Mutating a nanobody against an 8-oxo-dGTP diphosphatase

Let us begin with a phenylalanine. It sat on a strand of our target, an 8-oxo-dGTP diphosphatase from the Terrabacteria group, and together with the tyrosine, proline and leucine just before it, it offered a nanobody a largely hydrophobic patch.

Here is the target: MKQKEIKNVVAGLLFYNGKLFAASRSEKDERYGKFEFPGGKIELNESPALALKREIKEELAMDISVKDLFMHVSHEYPLFKLEMDVFICTVDKPSFKLLVHKDGNFFCKDEILKLPFLGADLKVLAAIKKRLDF

And here is the starting nanobody: EVQLVESGGGLVQPGGSLRLSCAASGFNFSADDMSWVRQAPGKGLEWVADIILLFNLIYYVDSVKGRFTISRDNAKKSLYLQMNSLRAEDTAVYYCARHFISPENGEEIYHRGQGTLVTVSS

Computed backbone of the complex, before any changes:
Amino acid sequence: MKQKEIKNVVAGLLFYNGKLFAASRSEKDERYGKFEFPGGKIELNESPALALKREIKEELAMDISVKDLFMHVSHEYPLFKLEMDVFICTVDKPSFKLLVHKDGNFFCKDEILKLPFLGADLKVLAAIKKRLDF
Amino acid sequence: EVQLVESGGGLVQPGGSLRLSCAASGFNFSADDMSWVRQAPGKGLEWVADIILLFNLIYYVDSVKGRFTISRDNAKKSLYLQMNSLRAEDTAVYYCARHFISPENGEEIYHRGQGTLVTVSS
């Protein structure tokens, strides 16, 4: 029996001054599309922390410090299985550029909990609500 | 009311090309994962290609890798499948499929259209 191909990815909870970054790939003329915590694929011979730093720089032009592993998420898609490590990160300078996203900002906790998130991030959002104060 | 309307199928010789389109309405197209699924005569459903919003991940079933390309145009609310180097075994009804995960209970729901027939024959 063939097993589904596994895709190893990382995502970051990027904190600045008590706010958490989230971004959306939805078109600008939609008030709020589905949001995600930014990240991407782990490349060959790349640690998860290095992958996350690289992806955030590439997507947001933002320098981050990767801290603790917050959680791991597994999700099955029809053709592959997603394995995602989610890290708590801090940002010294909040300036960013939306190089691949259509919308994005730092939000307080109450705002984050009201944003519509992609299905793969719903487990992360639930854990944020339960486990993190900010 | 979710609607997905496939088009672009037809009769083509082996080695030929076709471009399938799927027009979407009744949901926020830019916010959902999409797939192409096919059903060959007398066979079950086979997922052909996934395009996943999370990190723009794209995957293909091995039999079409390198020959088929999935893409989407969010402004036109359309999904596409470019099919090159077609083979007889690609003969099937092709369906556009929407992946919806309910934010309230995490339930995965799939919607698909009526399909468009692709016949690859000499």

Every structure and outcome here reflects how a predictive model saw the interface, and none was measured at the bench. Residues are numbered sequentially along each chain, without an antibody scheme.

That phenylalanine was Phe80. At the start, the nanobody's CDR2 met it with Ile52, Leu57 and Tyr59, while Trp47, Asp50 and His99 lay against the target loop beside it. Nanobody Phe55 reached the target's Gly39 and Gly40, and nanobody Asp32 formed a salt bridge with target Lys34. We will compare each mutant with its parent, meaning the best design up to that point.

Mutant 1. I52V left the predicted stability of the complex about the same. Valine is isoleucine minus a methyl group, and at this CDR2 position it still reached the target's Tyr77 and Phe80. Nanobody His99 lost touch with target Pro78 at no evident cost, and the parent stayed.

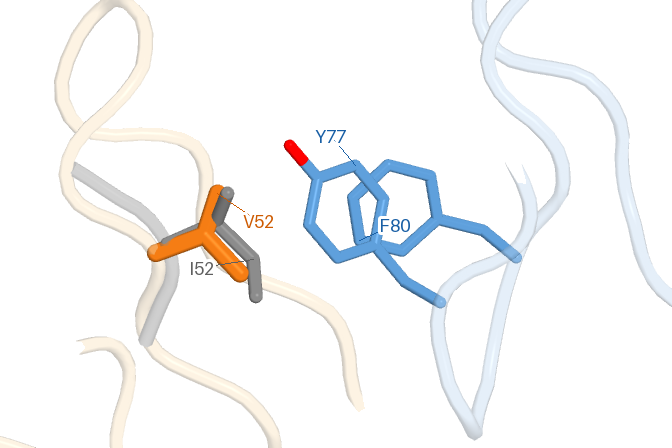
I52V beside target Tyr77 and Phe80, with the old side chain in gray, the new one in orange and target residues in blue. Each close-up shows one of several predicted models, with close polar atoms joined by dashes; the text follows the consensus of the predictions, so the two can differ.

Mutant 2. Y59S was predicted to stabilize the complex greatly. The CDR2 tyrosine had spread across the target's Glu5, Lys7, Leu79 and Phe80. Serine kept the Phe80 contact and hydrogen-bonded to Glu5, while the backbone of nanobody Ile58 gained a hydrogen bond to target Lys7. Removing the bulky ring probably let these polar groups approach each other. This mutant became the parent.

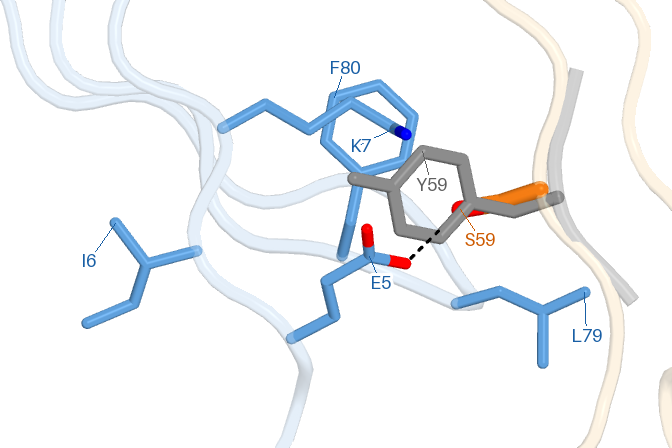
Y59S with target Glu5, Lys7, Leu79 and Phe80.

Mutant 3. I52V, now alongside Ser59, was predicted neither to stabilize nor to destabilize the complex. Either side chain rested against the rings of target Tyr77 and Phe80, and the parent kept its isoleucine.

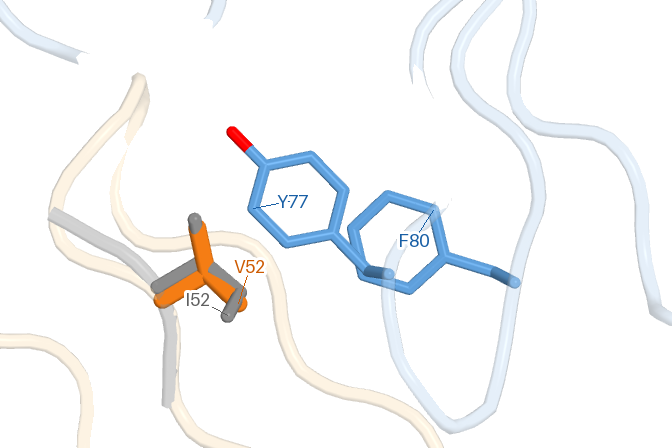
I52V next to target Tyr77 and Phe80.

Mutant 4. With L54V, the prediction was a strongly destabilized complex. This CDR2 leucine had touched the target's Glu36 and Leu82, but valine reached only Leu82. Over in CDR1, Ser30 also lost its contacts with target Ser26 and Glu27, including a hydrogen bond to the Glu27 backbone. Leucine's reach may therefore have helped seat the neighbouring loop as well, and it was retained.

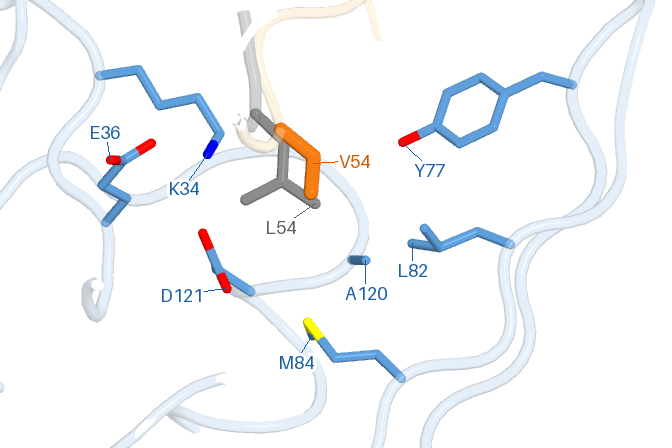
L54V among target residues including Glu36, Leu82 and Met84.

Mutant 5. D50V was predicted to stabilize the complex. The aspartate, at the start of CDR2, had lain against target Pro78 and Leu79 and hydrogen-bonded to the Leu79 backbone. Valine touched both residues and added Phe80, while nanobody Ser59 picked up a hydrogen bond to that same leucine's backbone. Burying a carboxylate is costly, so a nonpolar side chain plausibly suited this patch better. Val50 joined Ser59 in the parent.

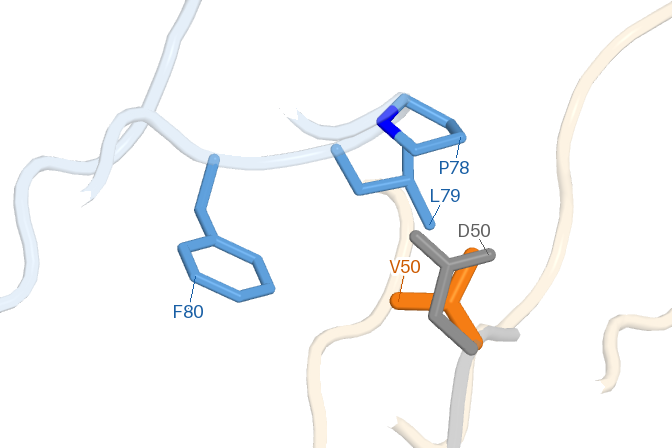
D50V with target Pro78, Leu79 and Phe80.

Mutant 6. N56Y made no real difference to predicted stability. The CDR2 asparagine had only grazed target Arg25, whereas tyrosine leaned on it and hydrogen-bonded to its backbone. Notice that added contacts need not bring a net gain. The mutation was set aside.

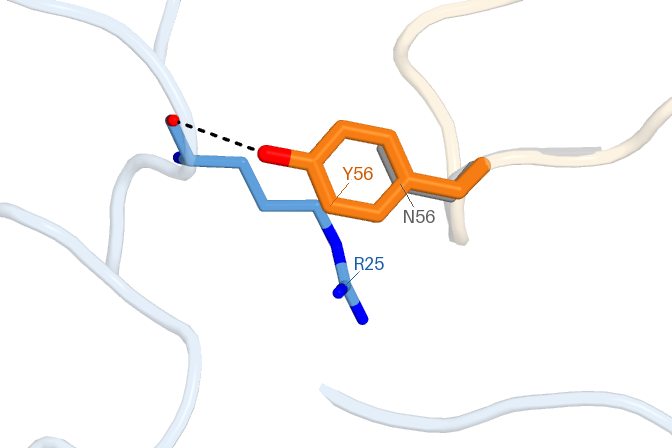
N56Y beside target Arg25.

Mutant 7. F55I was predicted to destabilize the complex severely. The CDR2 phenylalanine had nestled among the target's Val9, Glu36, Pro38, Gly39, Gly40 and Met84. Glycines leave the backbone exposed, which may suit a flat ring better than a branched side chain. The mutant could not be placed reliably on the target, however, so we cannot say what isoleucine touched. Phe55 stayed.

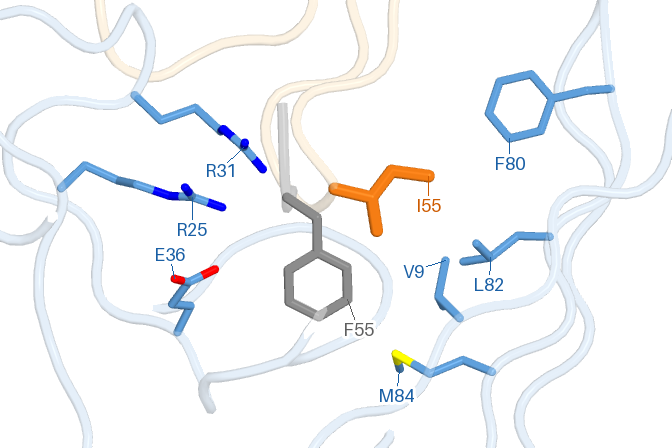
F55I with target residues including Val9, Glu36 and Met84.

Mutant 8. For A31S, the modelled complex was about as stable as the parent's. Alanine, in CDR1, had brushed the target's Ser26, Tyr32 and Lys34, and serine settled more firmly against Lys34. That small adjustment was not carried forward.

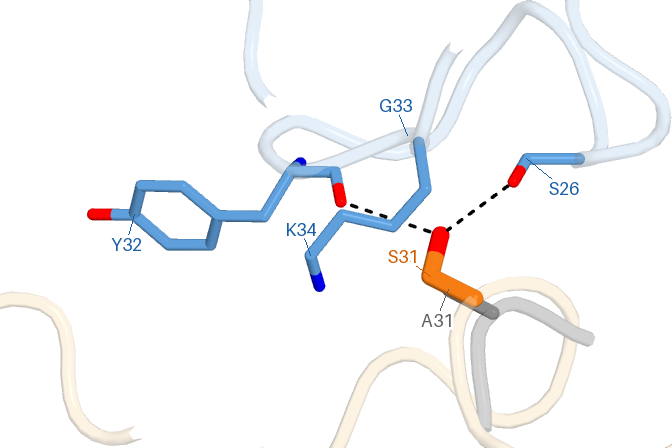
A31S near target Ser26, Tyr32, Gly33 and Lys34.

Mutant 9. G26V came out neutral for predicted stability. Neither glycine nor valine at this CDR1 position made lasting contact with the target, so the added side chain presumably had nothing to work with. The parent was unchanged.

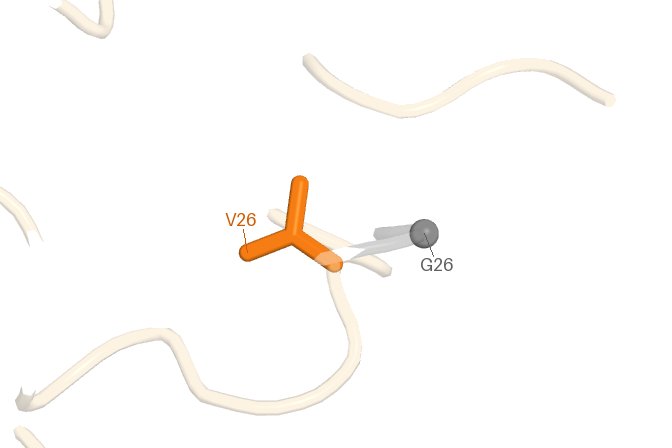
G26V, with no target residue close enough to be drawn.

Mutant 10. Y110F had little predicted effect on the complex. This CDR3 ring had no steady partner on the target, with or without its hydroxyl. Elsewhere, nanobody Asn28 gained a hydrogen bond to the backbone of target Glu27, and nanobody Leu53 parted from target Leu118. The tyrosine was kept.

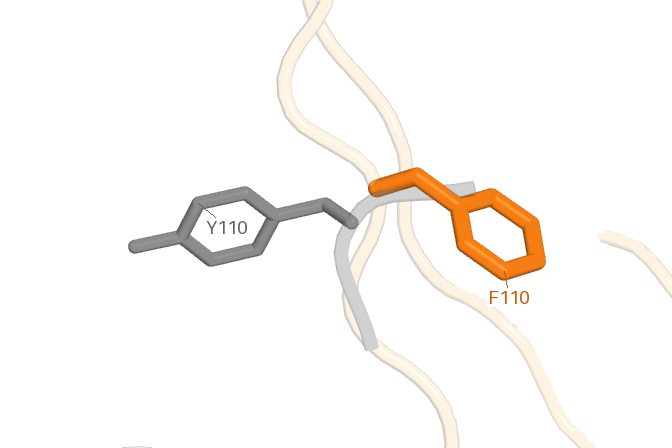
Y110F, with no target residue within drawing range.

Mutant 11. D33E was predicted to destabilize the complex. The CDR1 aspartate had made only glancing contact with target Tyr77. The longer glutamate reached target Leu118, but nanobody Leu53 lost that same partner, and nanobody Phe55 lost target Met84. A charged group seems to have intruded on hydrophobic packing, and the mutation was dropped.

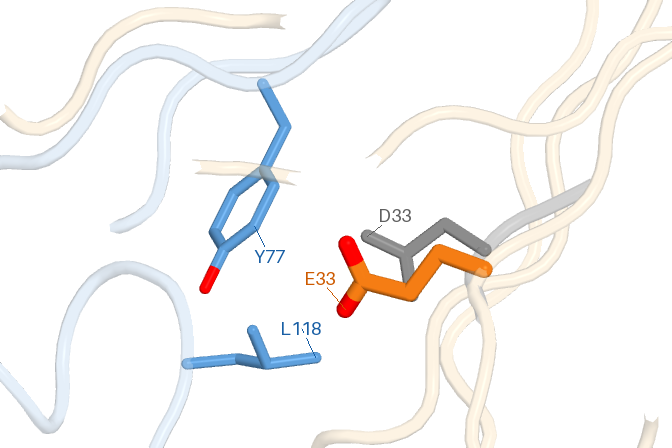
D33E with target Tyr77 and Leu118.

Mutant 12. After H99D, predicted stability stood roughly where it had been. The CDR3 histidine had rested on target Pro78, while aspartate found no steady contact. The histidine's contact apparently contributed little, though with nothing gained, the parent remained.

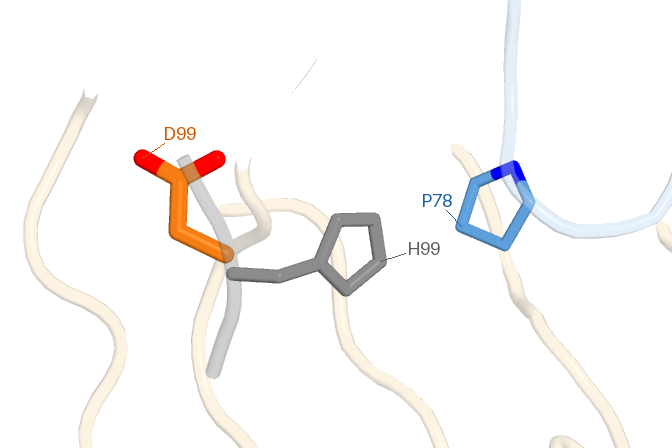
H99D near target Pro78.

Mutant 13. I52V, on the parent carrying Val50 and Ser59, was predicted to stabilize the complex. Both side chains touched target Tyr77 and Phe80, so the contacts do not explain the gain. But only D50V separated this mutant from mutant 3, which suggests that the smaller residue fitted better once nanobody Val50 also bore on target Phe80. Val52 entered the parent.

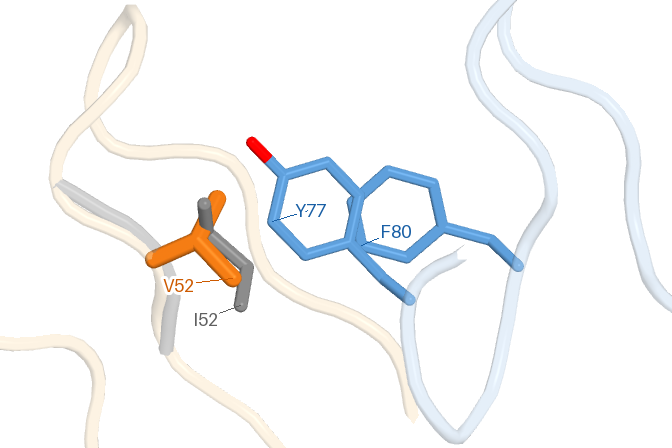
I52V against target Tyr77 and Phe80.

Mutant 14. L57V destabilized the complex in the prediction. Leucine, in CDR2, had spanned the target's Lys7, Lys41 and Phe80, and valine fell short of Lys41. A lysine's long hydrocarbon stem makes a useful packing surface, and losing it may explain the cost. Leu57 was retained.

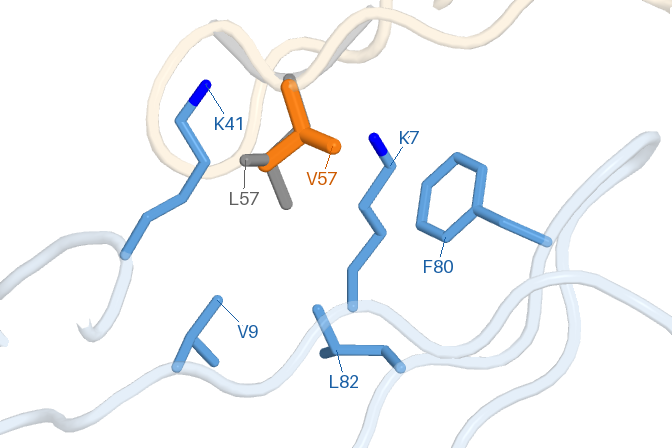
L57V with target residues including Lys7, Lys41 and Phe80.

Mutant 15. L53D was predicted to destabilize the complex. This CDR2 leucine had lain against the target's Arg25, Lys34 and Leu118. Aspartate kept only Lys34, forming a salt bridge with it, and came close to the like charge of target Glu36. Meanwhile nanobody Asp32 lost its own bridge to Lys34, and nanobody Leu54 and Phe55 lost target Leu118 and Met84, respectively. Repulsion and lost packing probably outweighed the gains elsewhere, which included a salt bridge from nanobody Asp62 to target Lys2. The parent kept its leucine.

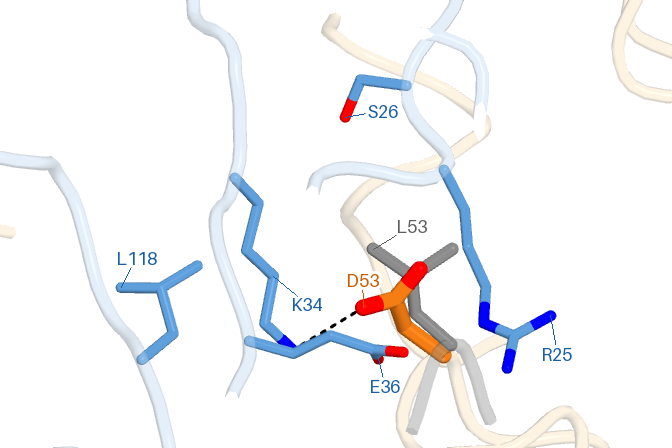
L53D among target Arg25, Ser26, Lys34, Glu36 and Leu118.

So where did that leave us? The best design was mutant 13, carrying D50V+I52V+Y59S, all in CDR2. Its interface was modelled with confidence, and its complex was predicted to be far more stable than the starting one.

Here is its sequence: EVQLVESGGGLVQPGGSLRLSCAASGFNFSADDMSWVRQAPGKGLEWVAVIVLLFNLISYVDSVKGRFTISRDNAKKSLYLQMNSLRAEDTAVYYCARHFISPENGEEIYHRGQGTLVTVSS

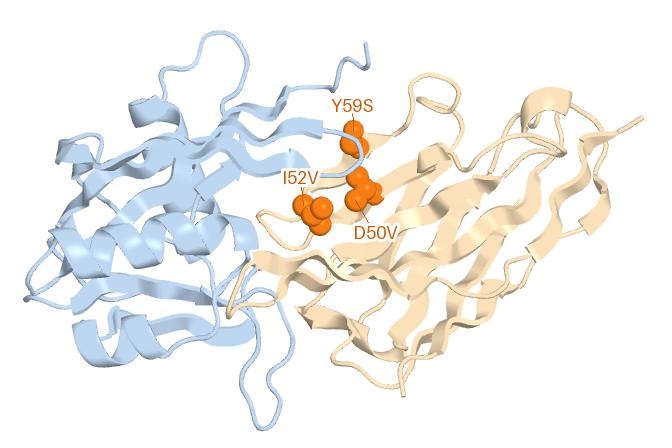
The whole final complex, with the target in pale blue, the nanobody in pale orange and the side chains that differ from the start as orange spheres.

What, then, did this target want from a binder? The predictions favored an interface carried mainly by a hydrophobic CDR2. That meant an aromatic ring at nanobody position 55, over target Gly39 and Gly40, and leucines at 53, 54 and 57. Around target Phe80 they favored compact side chains: valine at 50, valine at 52 once Val50 was present, and serine at 59, where it could hydrogen-bond to the target's Glu5 and Leu79 backbone. In CDR1, Ser30 and Asp32 supplied polar links to target Glu27 and Lys34, though neither was mutated to test its worth. The things to avoid, by these predictions, were trading the ring at 55 for a branched side chain, shortening the leucines at 54 or 57, lengthening the acid at 33, and placing a negative charge at 53, close to the target's Glu36.